# Designing a minibinder for an Asgard FMN reductase-like protein

The target, an NADPH-dependent FMN reductase-like domain-containing protein from the Asgard group: MNDILEKKGMESRILHLHELNIKHCRGCFWCYEGFPLRCVQDDDDMNEIYPKIIEADTIIFASPIYWFNYSGQLKLFIDRLVALHVKGGHKLDGKRFAVLFVYGDTNVKESGVQHAINSIKHLIRYMKGETLGIVHGTANDIGDAEKNTRLVAEVRELANKICNAS

The starting binder, 68 residues long: MEEETEEEEERRRGRNKRTIIIIIADAEGFDEEAVAEADDDDEEEFLLRLLLPFLLALARALRRYASS

Predicted complex (target, then binder):
């Protein structure tokens, strides 16, 4: 289900991956034949999503950390971005990105969030994108009003970068 | 020199509009009803009210499992 929200010169679209039918990439390389900007798998939701991603100026990934990386749900989606490959590049080249991670561990090192951060940064760099920010925290800190003030400030700063980015 | 046609002006307006897509990997049953737009919010505050409730909802769910 797509949610579209508009506010004074800004249009936001929200994709909840658990509500979408997104199959895994089959590794067939059909999308390299003439670079059609679509996947041969047309019986799920991805081919409707590709034009919306291409249109966006800023892409935000939000995920829990499961088993030392961002979720498998997000990974399935990311794998399908191969369909946006073009000769000499990718349709997402040059976009702006922001990332939100949450993990259940009591400290950042035990979560393995750094592995998810390194992976997503590499992806963004490959697409020649700009990382506006990566905000992350433990579920305990985020849920505690006395401990989440810094996280809220970080999210507010990220929102400011997104809204004021040229 | 106002040479722009209506079609060119509409394309320029579309090019100046910020478009954001948020890809959320969330758990089944997340309730986003608390994600409400306040009419007097500017763009920054609106985006904050969009992003923060997702983090709070996920944190709440993860804390329940950790405490069991």
């Amino acid at each position: 289900m797509n949610d579209i929200l508009e506010k004074k010169g800004m249009e936001s679209r929200i994709l909840h991956l658990h509500e979408l039918n997104i199959k895994h990439c089959r590794g067939c390389f059909w999308c390299y034949e003439g670079f059609p900007l679509r996947c041969v798998q047309d019986d799920d939701d991805m081919n409707e999503i590709y034009p919306k991603i291409i249109e966006a100026d800023t892409i935000i990934f939000a995920s829990p950390i499961y088993w030392f990386n961002y979720s498998g749900q997000l990974k399935l989606f990311i794998d399908r971005l191969v369909a946006l490959h073009v000769k000499g590049g990718h349709k997402l080249d040059g976009k702006r990105f922001a990332v939100l991670f949450v993990y259940g561990d009591t400290n950042v090192k035990e979560s393995g969030v750094q592995h998810a951060i390194n992976s997503i940064k590499h992806l963004i760099r490959y697409m020649k994108g700009e990382t506006l920010g990566i905000v992350h925290g433990t579920a305990n800190d985020i849920g505690d009003a006395e401990k989440n003030t810094r996280l809220v400030a970080e999210v507010r700063e990220l929102a400011n970068k997104i809204c004021n980015a040229s | 020199m106002e040479e722009e046609t209506e079609e060119e002006e509409e394309r320029r307006r579309g090019r100046n509009k910020r478009t954001i897509i948020i890809i959320i990997a969330d758990a089944e049953g997340f309730d986003e009803e608390a994600v409400a737009e306040a009419d007097d919010d500017d763009e920054e505050e609106f985006l904050l009210r969009l992003l923060l409730p997702f983090l709070l909802a996920l944190a709440r769910a993860l804390r329940r499992y950790a405490s069991s």

At the site, a binder strand pairs between target strands around Arg13 and Ile60, while a long binder helix covers nonpolar target residues including Val102, Val155 and Ile162. All structures and binding effects here are computed, so experiments might show something different. Mutations always refer to the binder, and the parent is the best design so far.

## p.Ile22Phe

Problem: What does an aromatic ring do in mid-strand?

Solution: Predicted binding is about unchanged, so the parent stays. Like isoleucine, Phe22 rests against target Ile14 and Ile60 and keeps the backbone pairing, suggesting room for a larger nonpolar group.

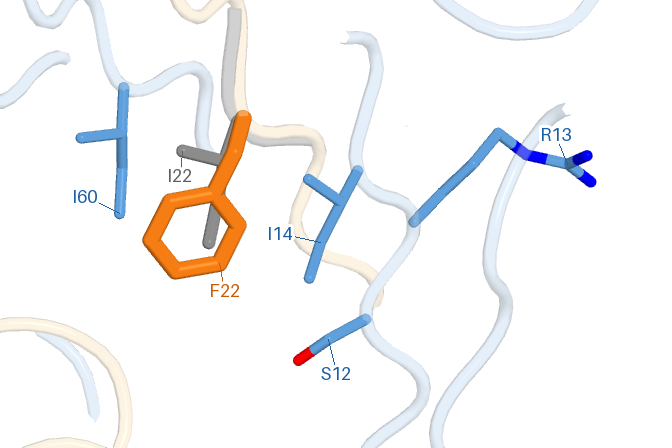
p.Ile22Phe, with the old side chain gray, the new one orange, and target Ile14 and Ile60 blue. The close-ups each come from a single predicted structure, whose polar contacts are dashed; the discussion ignores those that don't recur across predictions.

## p.Lys17Ala + p.Ile23Asn

Problem: What follows from removing a charge and making a strand residue polar?

Solution: The prediction is neutral, and neither mutation is kept. Ala17 trades packing against target Glu11 for backbone bonds to Gly9 and Glu11. The pose shifts as Asn23 leaves target Phe61 and Phe77 and hydrogen-bonds to His16, perhaps offsetting the lost packing.

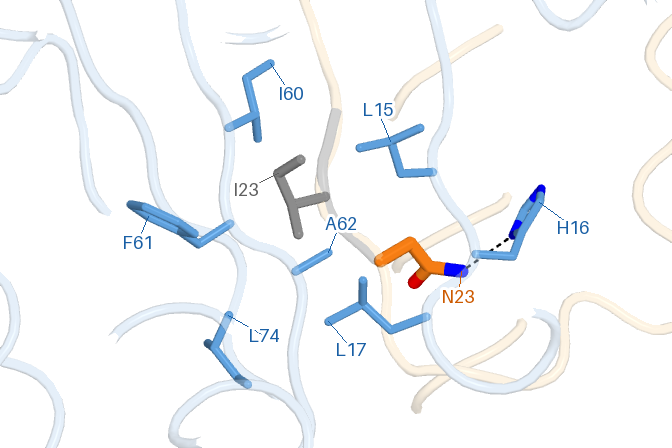
p.Ile23Asn near target Leu15, His16 and Phe61.

## p.Ile23Asn + p.Glu37Asp

Problem: How does that asparagine fare alongside a shorter acid?

Solution: Again there is no predicted change, and the parent stands. Asn23 makes the same move toward target His16. Asp37 grazes target Lys7, where glutamate has no lasting contact.

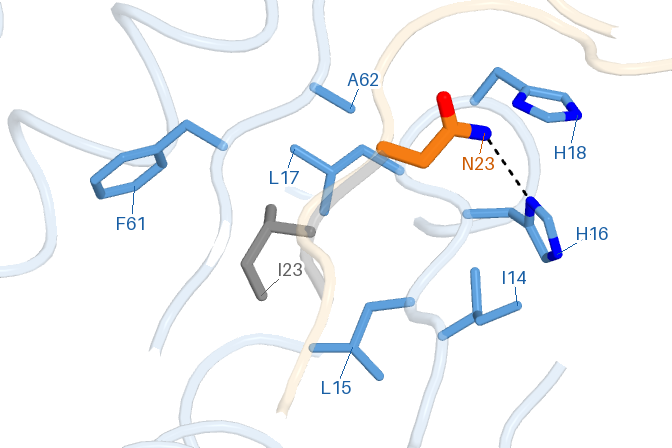
p.Ile23Asn with target His16, Leu17 and Phe61.

## p.Leu56Gly

Problem: What happens when the long helix gives up a side chain?

Solution: This is a predicted gain, and the mutant becomes the parent. Leucine lies against target Ile142, whereas glycine only brushes Ile142 and Ala145. Binder Leu52 now reaches target Leu151 and Val155. Glycine usually destabilizes helices, but less bulk may let this one settle differently.

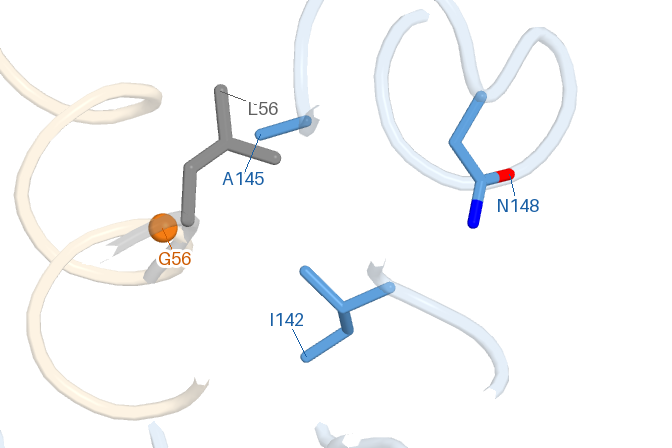
p.Leu56Gly beside target Ile142, Ala145 and Asn148.

## p.Thr19Val + p.Phe46Tyr

Problem: What if the strand loses a hydroxyl and the helix acquires one?

Solution: A predicted gain carries both forward. Val19 keeps its backbone pairing but replaces threonine's side-chain hydrogen bonds with packing against target Glu55 and Ala56. Tyr46 stays on target Lys7 and Met10 and leaves Leu5. Neither mutation can be credited alone.

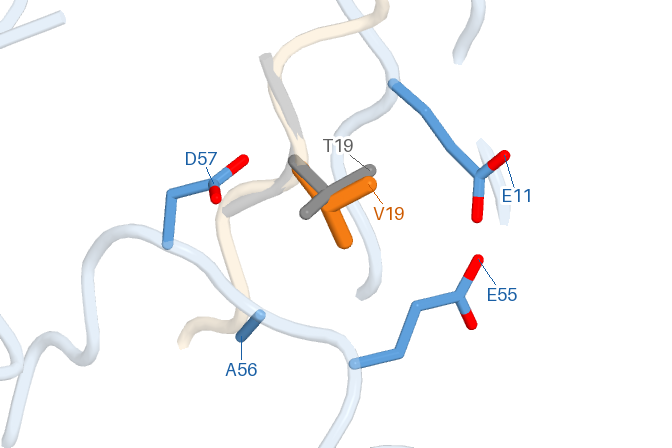
p.Thr19Val among target Glu55, Ala56 and Asp57.

## p.Ile20Arg + p.Ala59Glu

Problem: How do charges fare at these nonpolar positions?

Solution: Together they give a predicted gain and a new parent. Ile20 contacts target Met10, Ile60 and Ile162, but Arg20 takes binder Val19's former place and forms a salt bridge with target Glu11. The strand slips by one residue, plausibly to avoid burying the charge. Glu59 retains alanine's contacts and adds a hydrogen bond to the target Gly143 backbone. Either mutation could be responsible.

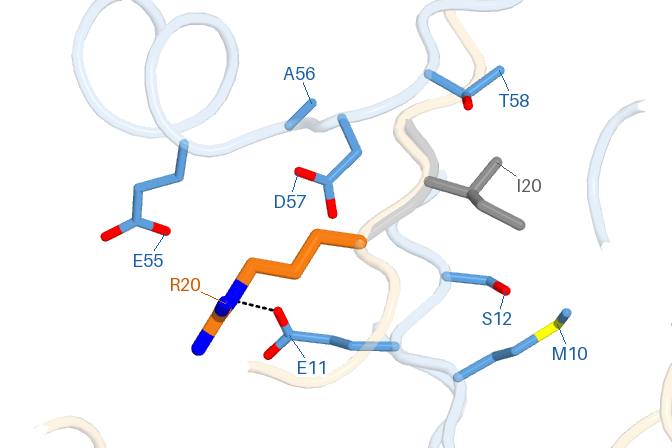
p.Ile20Arg with target Glu11, Glu55 and Asp57.

## p.Glu32Tyr + p.Leu62Val

Problem: What comes of replacing an acid with a ring and shortening a leucine?

Solution: Predicted binding holds level, so neither is retained. Tyr32 removes a like-charge approach to target Asp3 and touches Leu5, but gives up Ile14 and the His16 hydrogen bond. Val62 keeps target Pro64, Val102 and Tyr103 while losing Tyr66. These effects may cancel.

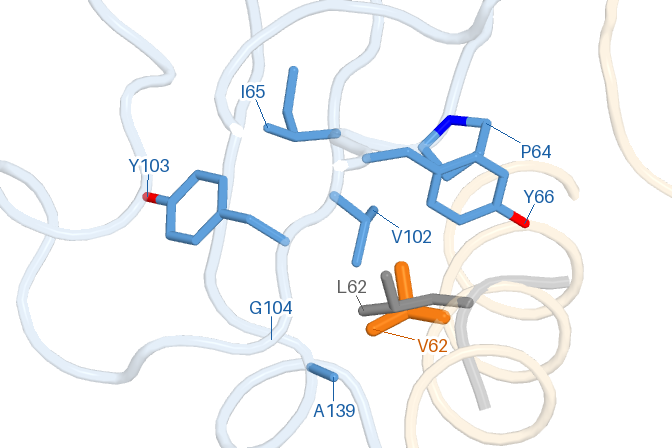
p.Leu62Val near target Pro64, Tyr66, Val102 and Tyr103.

## p.Ile23Thr + p.Glu59Lys

Problem: What do a strand hydroxyl and a helix charge reversal do?

Solution: They bring a large predicted loss and are dropped. Since the slip, binder position 23 faces target Ile14 and Ile60. Threonine keeps those contacts but places a polar group among them. Lys59 abandons target Ala139, Ile142 and Gly143 for Asn140. Either change could be costly.

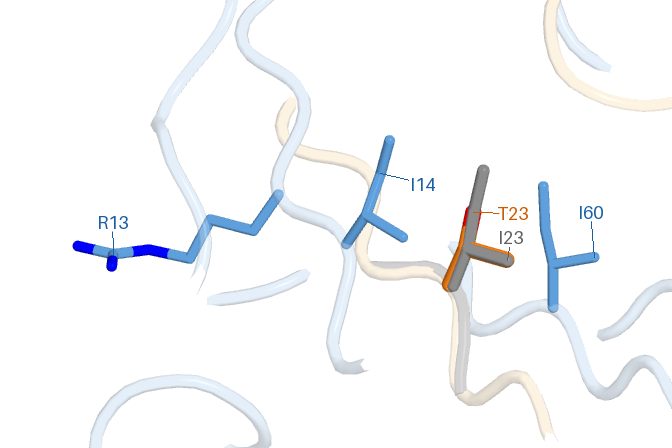
p.Ile23Thr against target Arg13, Ile14 and Ile60.

## p.Ile22Phe + p.Glu32Tyr

Problem: How does this pair of aromatic residues compare with the parent?

Solution: No clear change is predicted, and the parent remains. Binder position 22 now faces target Leu15, Lys52 and Ile53, where phenylalanine adds Ile49 but loses Ala56 and Ile59. Tyr32 exchanges target Asp3, Ile14 and His16 for Ile4 and Leu5, apparently an even trade.

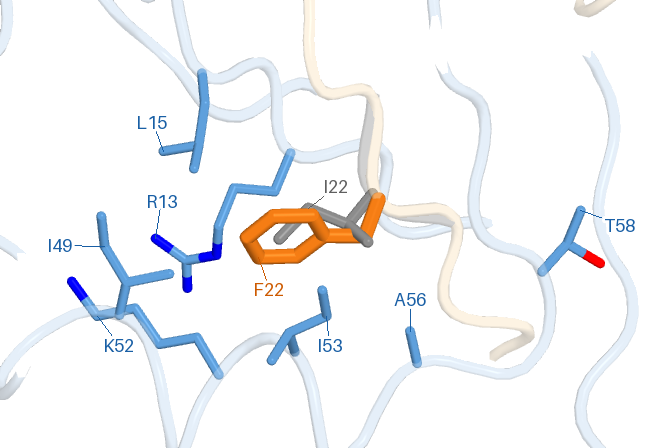
p.Ile22Phe among target Leu15, Ile49 and Ile53.

## p.Val19Ser + p.Ile23Val

Problem: What is the effect of smaller strand residues?

Solution: The mutant ties with the parent in predicted binding and is set aside. Ser19 keeps its backbone bonds to target Gly9 and Glu11 and adds a hydrogen bond to Ser166. Val23, still nonpolar and branched, preserves isoleucine's contacts.

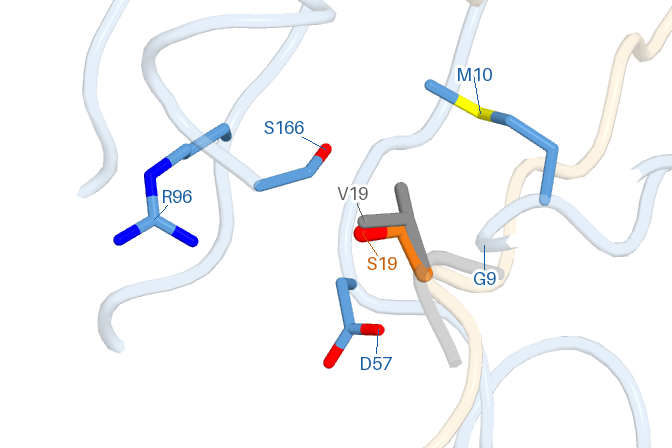
p.Val19Ser near target Gly9, Met10 and Ser166.

## p.Ile23Val + p.Ala27Phe

Problem: What if that valine comes with a ring in the following loop?

Solution: Neither gain nor loss is predicted, so the parent stays. Val23 again holds target Ile14 and Ile60. Phe27 lies against target His16 and Ala62, and its backbone bond moves from His18 to His16. Binder Phe30 loses target His16, so one ring may simply replace another.

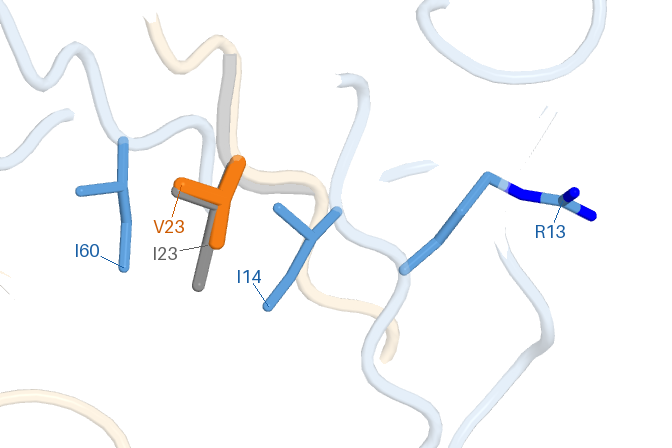
p.Ile23Val beside target Arg13, Ile14 and Ile60.

## p.Ile22Phe

Problem: What does this phenylalanine do alone in the shifted strand?

Solution: It is predicted to be neutral and is not kept. It again swaps target Ala56 and Ile59 for Ile49. A new salt bridge from binder Arg20 to target Glu55 brings no evident benefit.

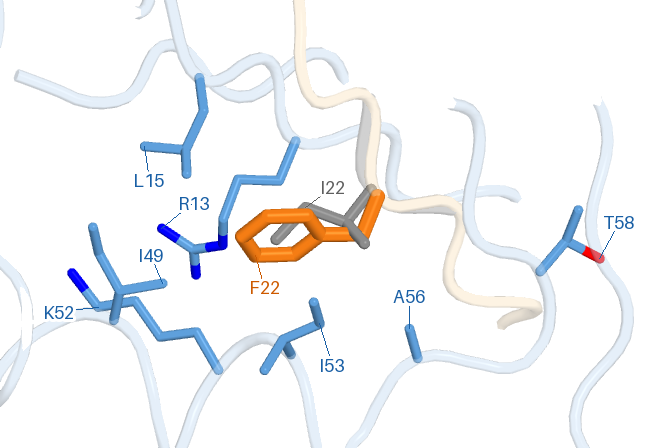
p.Ile22Phe with target Ile49, Lys52 and Ala56.

## p.Ile23Asp + p.Asp40Trp

Problem: What happens when the strand takes an acid and a loop gives one up?

Solution: A large predicted loss rules the pair out. Asp23 leaves target Ile14 and Ile60 for a hydrogen bond to His16, and the strand pairing shifts, possibly because burying an acid is costly. Trp40 keeps its backbone bond to target Lys8 but forfeits the Lys7 salt bridge, which may also matter.

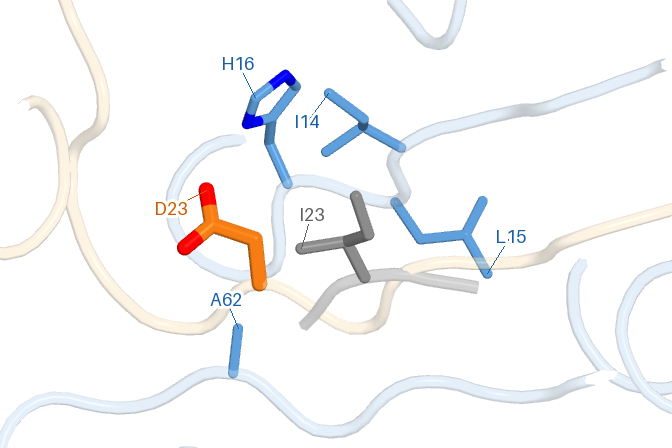
p.Ile23Asp near target Ile14 and His16, with the old binder laid onto the new pose.

## p.Val19Tyr + p.Leu58Tyr + p.Leu62Phe + p.Arg63Val

Problem: How does the interface respond to three rings and a valine?

Solution: The result is a predicted loss, leaving the parent in place. Tyr19 adds packing and a hydrogen bond to target Thr58. Tyr58 moves from target Ala62 and Leu100 toward Tyr66 and Tyr103, Phe62 retains only target Tyr66, and Val63 loses arginine's faint touch on target Ala139. The rings may crowd the helix end, though no mutation is isolated.

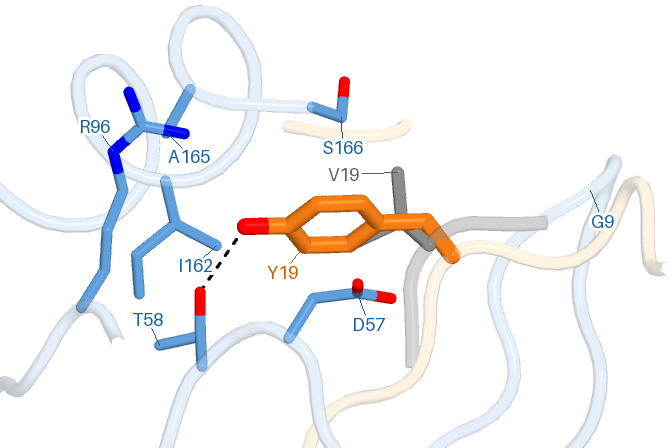
p.Val19Tyr among target Asp57, Thr58, Ala165 and Ser166.

## p.Ile23Leu + p.Ala25Glu + p.Leu48Val + p.Gly56Ser

Problem: What results from reshaping nonpolar residues while adding polar ones?

Solution: The predicted loss is large, and all four are discarded. Leu23 keeps isoleucine's contacts, Glu25 adds a hydrogen bond to target His16, Val48 loses target Val152, and Ser56 bonds to the target Ala145 backbone. Binder Arg20 loses its salt bridge to target Glu11, but the contacts do not clearly explain so steep a fall.

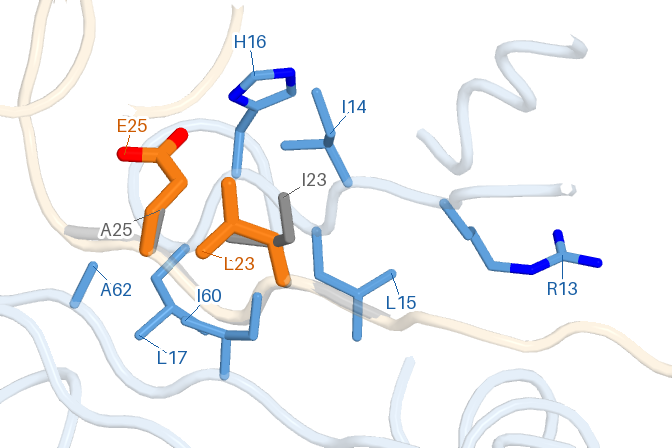
p.Ile23Leu + p.Ala25Glu with target Ile14, His16 and Ile60.

## p.Ala27Phe + p.Glu32Tyr + p.Pro53Thr + p.Leu62Met

Problem: How do two familiar rings fare with two helix mutations?

Solution: The combination yields a predicted gain and is kept. Phe27 trades a backbone bond to target His18 for packing against Ile14, His16 and Ala62. Tyr32 replaces the acid near target Asp3 and lies along Ile4 and Leu5. Met62 exchanges target Pro64 and Val102 for Gly104 and Ala139. Position 53 makes no lasting contact either way, though removing proline may steady the helix. Both rings appear in earlier neutral mutants, so the helix mutations or the combination may matter.

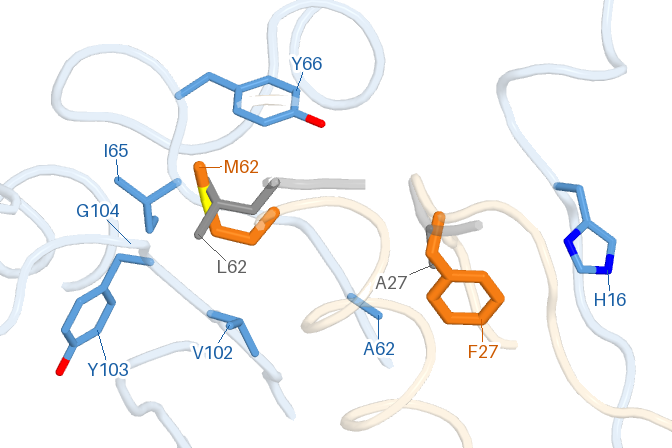
p.Leu62Met + p.Ala27Phe near target His16, Ala62, Tyr66 and Tyr103.

## What this target wants

This last mutant is the best overall, a large predicted gain over the start: MEEETEEEEERRRGRNKRVRIIIIADFEGFDYEAVAEADDDDEEEYLLRLLLTFLGALERAMRRYASS

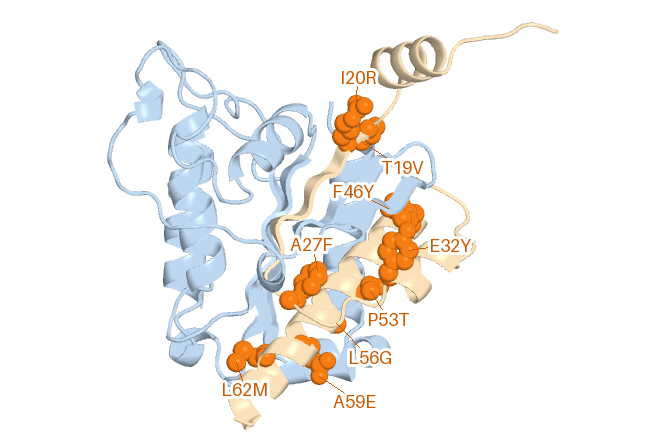
The final complex, with the target pale blue, the binder pale orange, and side chains that differ from the start as orange spheres.

The predictions favor a binder strand paired on both edges, with nonpolar side chains at positions 21 to 24. In the final pose, Ile21 and Ile23 meet target Ile60, while Ile22 and Ile24 face target Leu15 on the other side. Charge fits at the strand's end, where Arg20 pairs with target Glu11.

Along the binder helix, leucines 47, 48, 51, 52, 55 and 58 cover the nonpolar surface, and glycine is favored over leucine at 56. Acids at 44 and 45 complement target Arg156. Val19, Arg20, Phe27, Tyr32, Tyr46, Thr53, Glu59 and Met62 are supported only in combination.

Phenylalanine at binder position 22 offers no predicted advantage. The combinations to avoid include threonine, aspartate or leucine at 23 in the shifted strand, or rings at both 58 and 62, although their companion mutations may share the blame.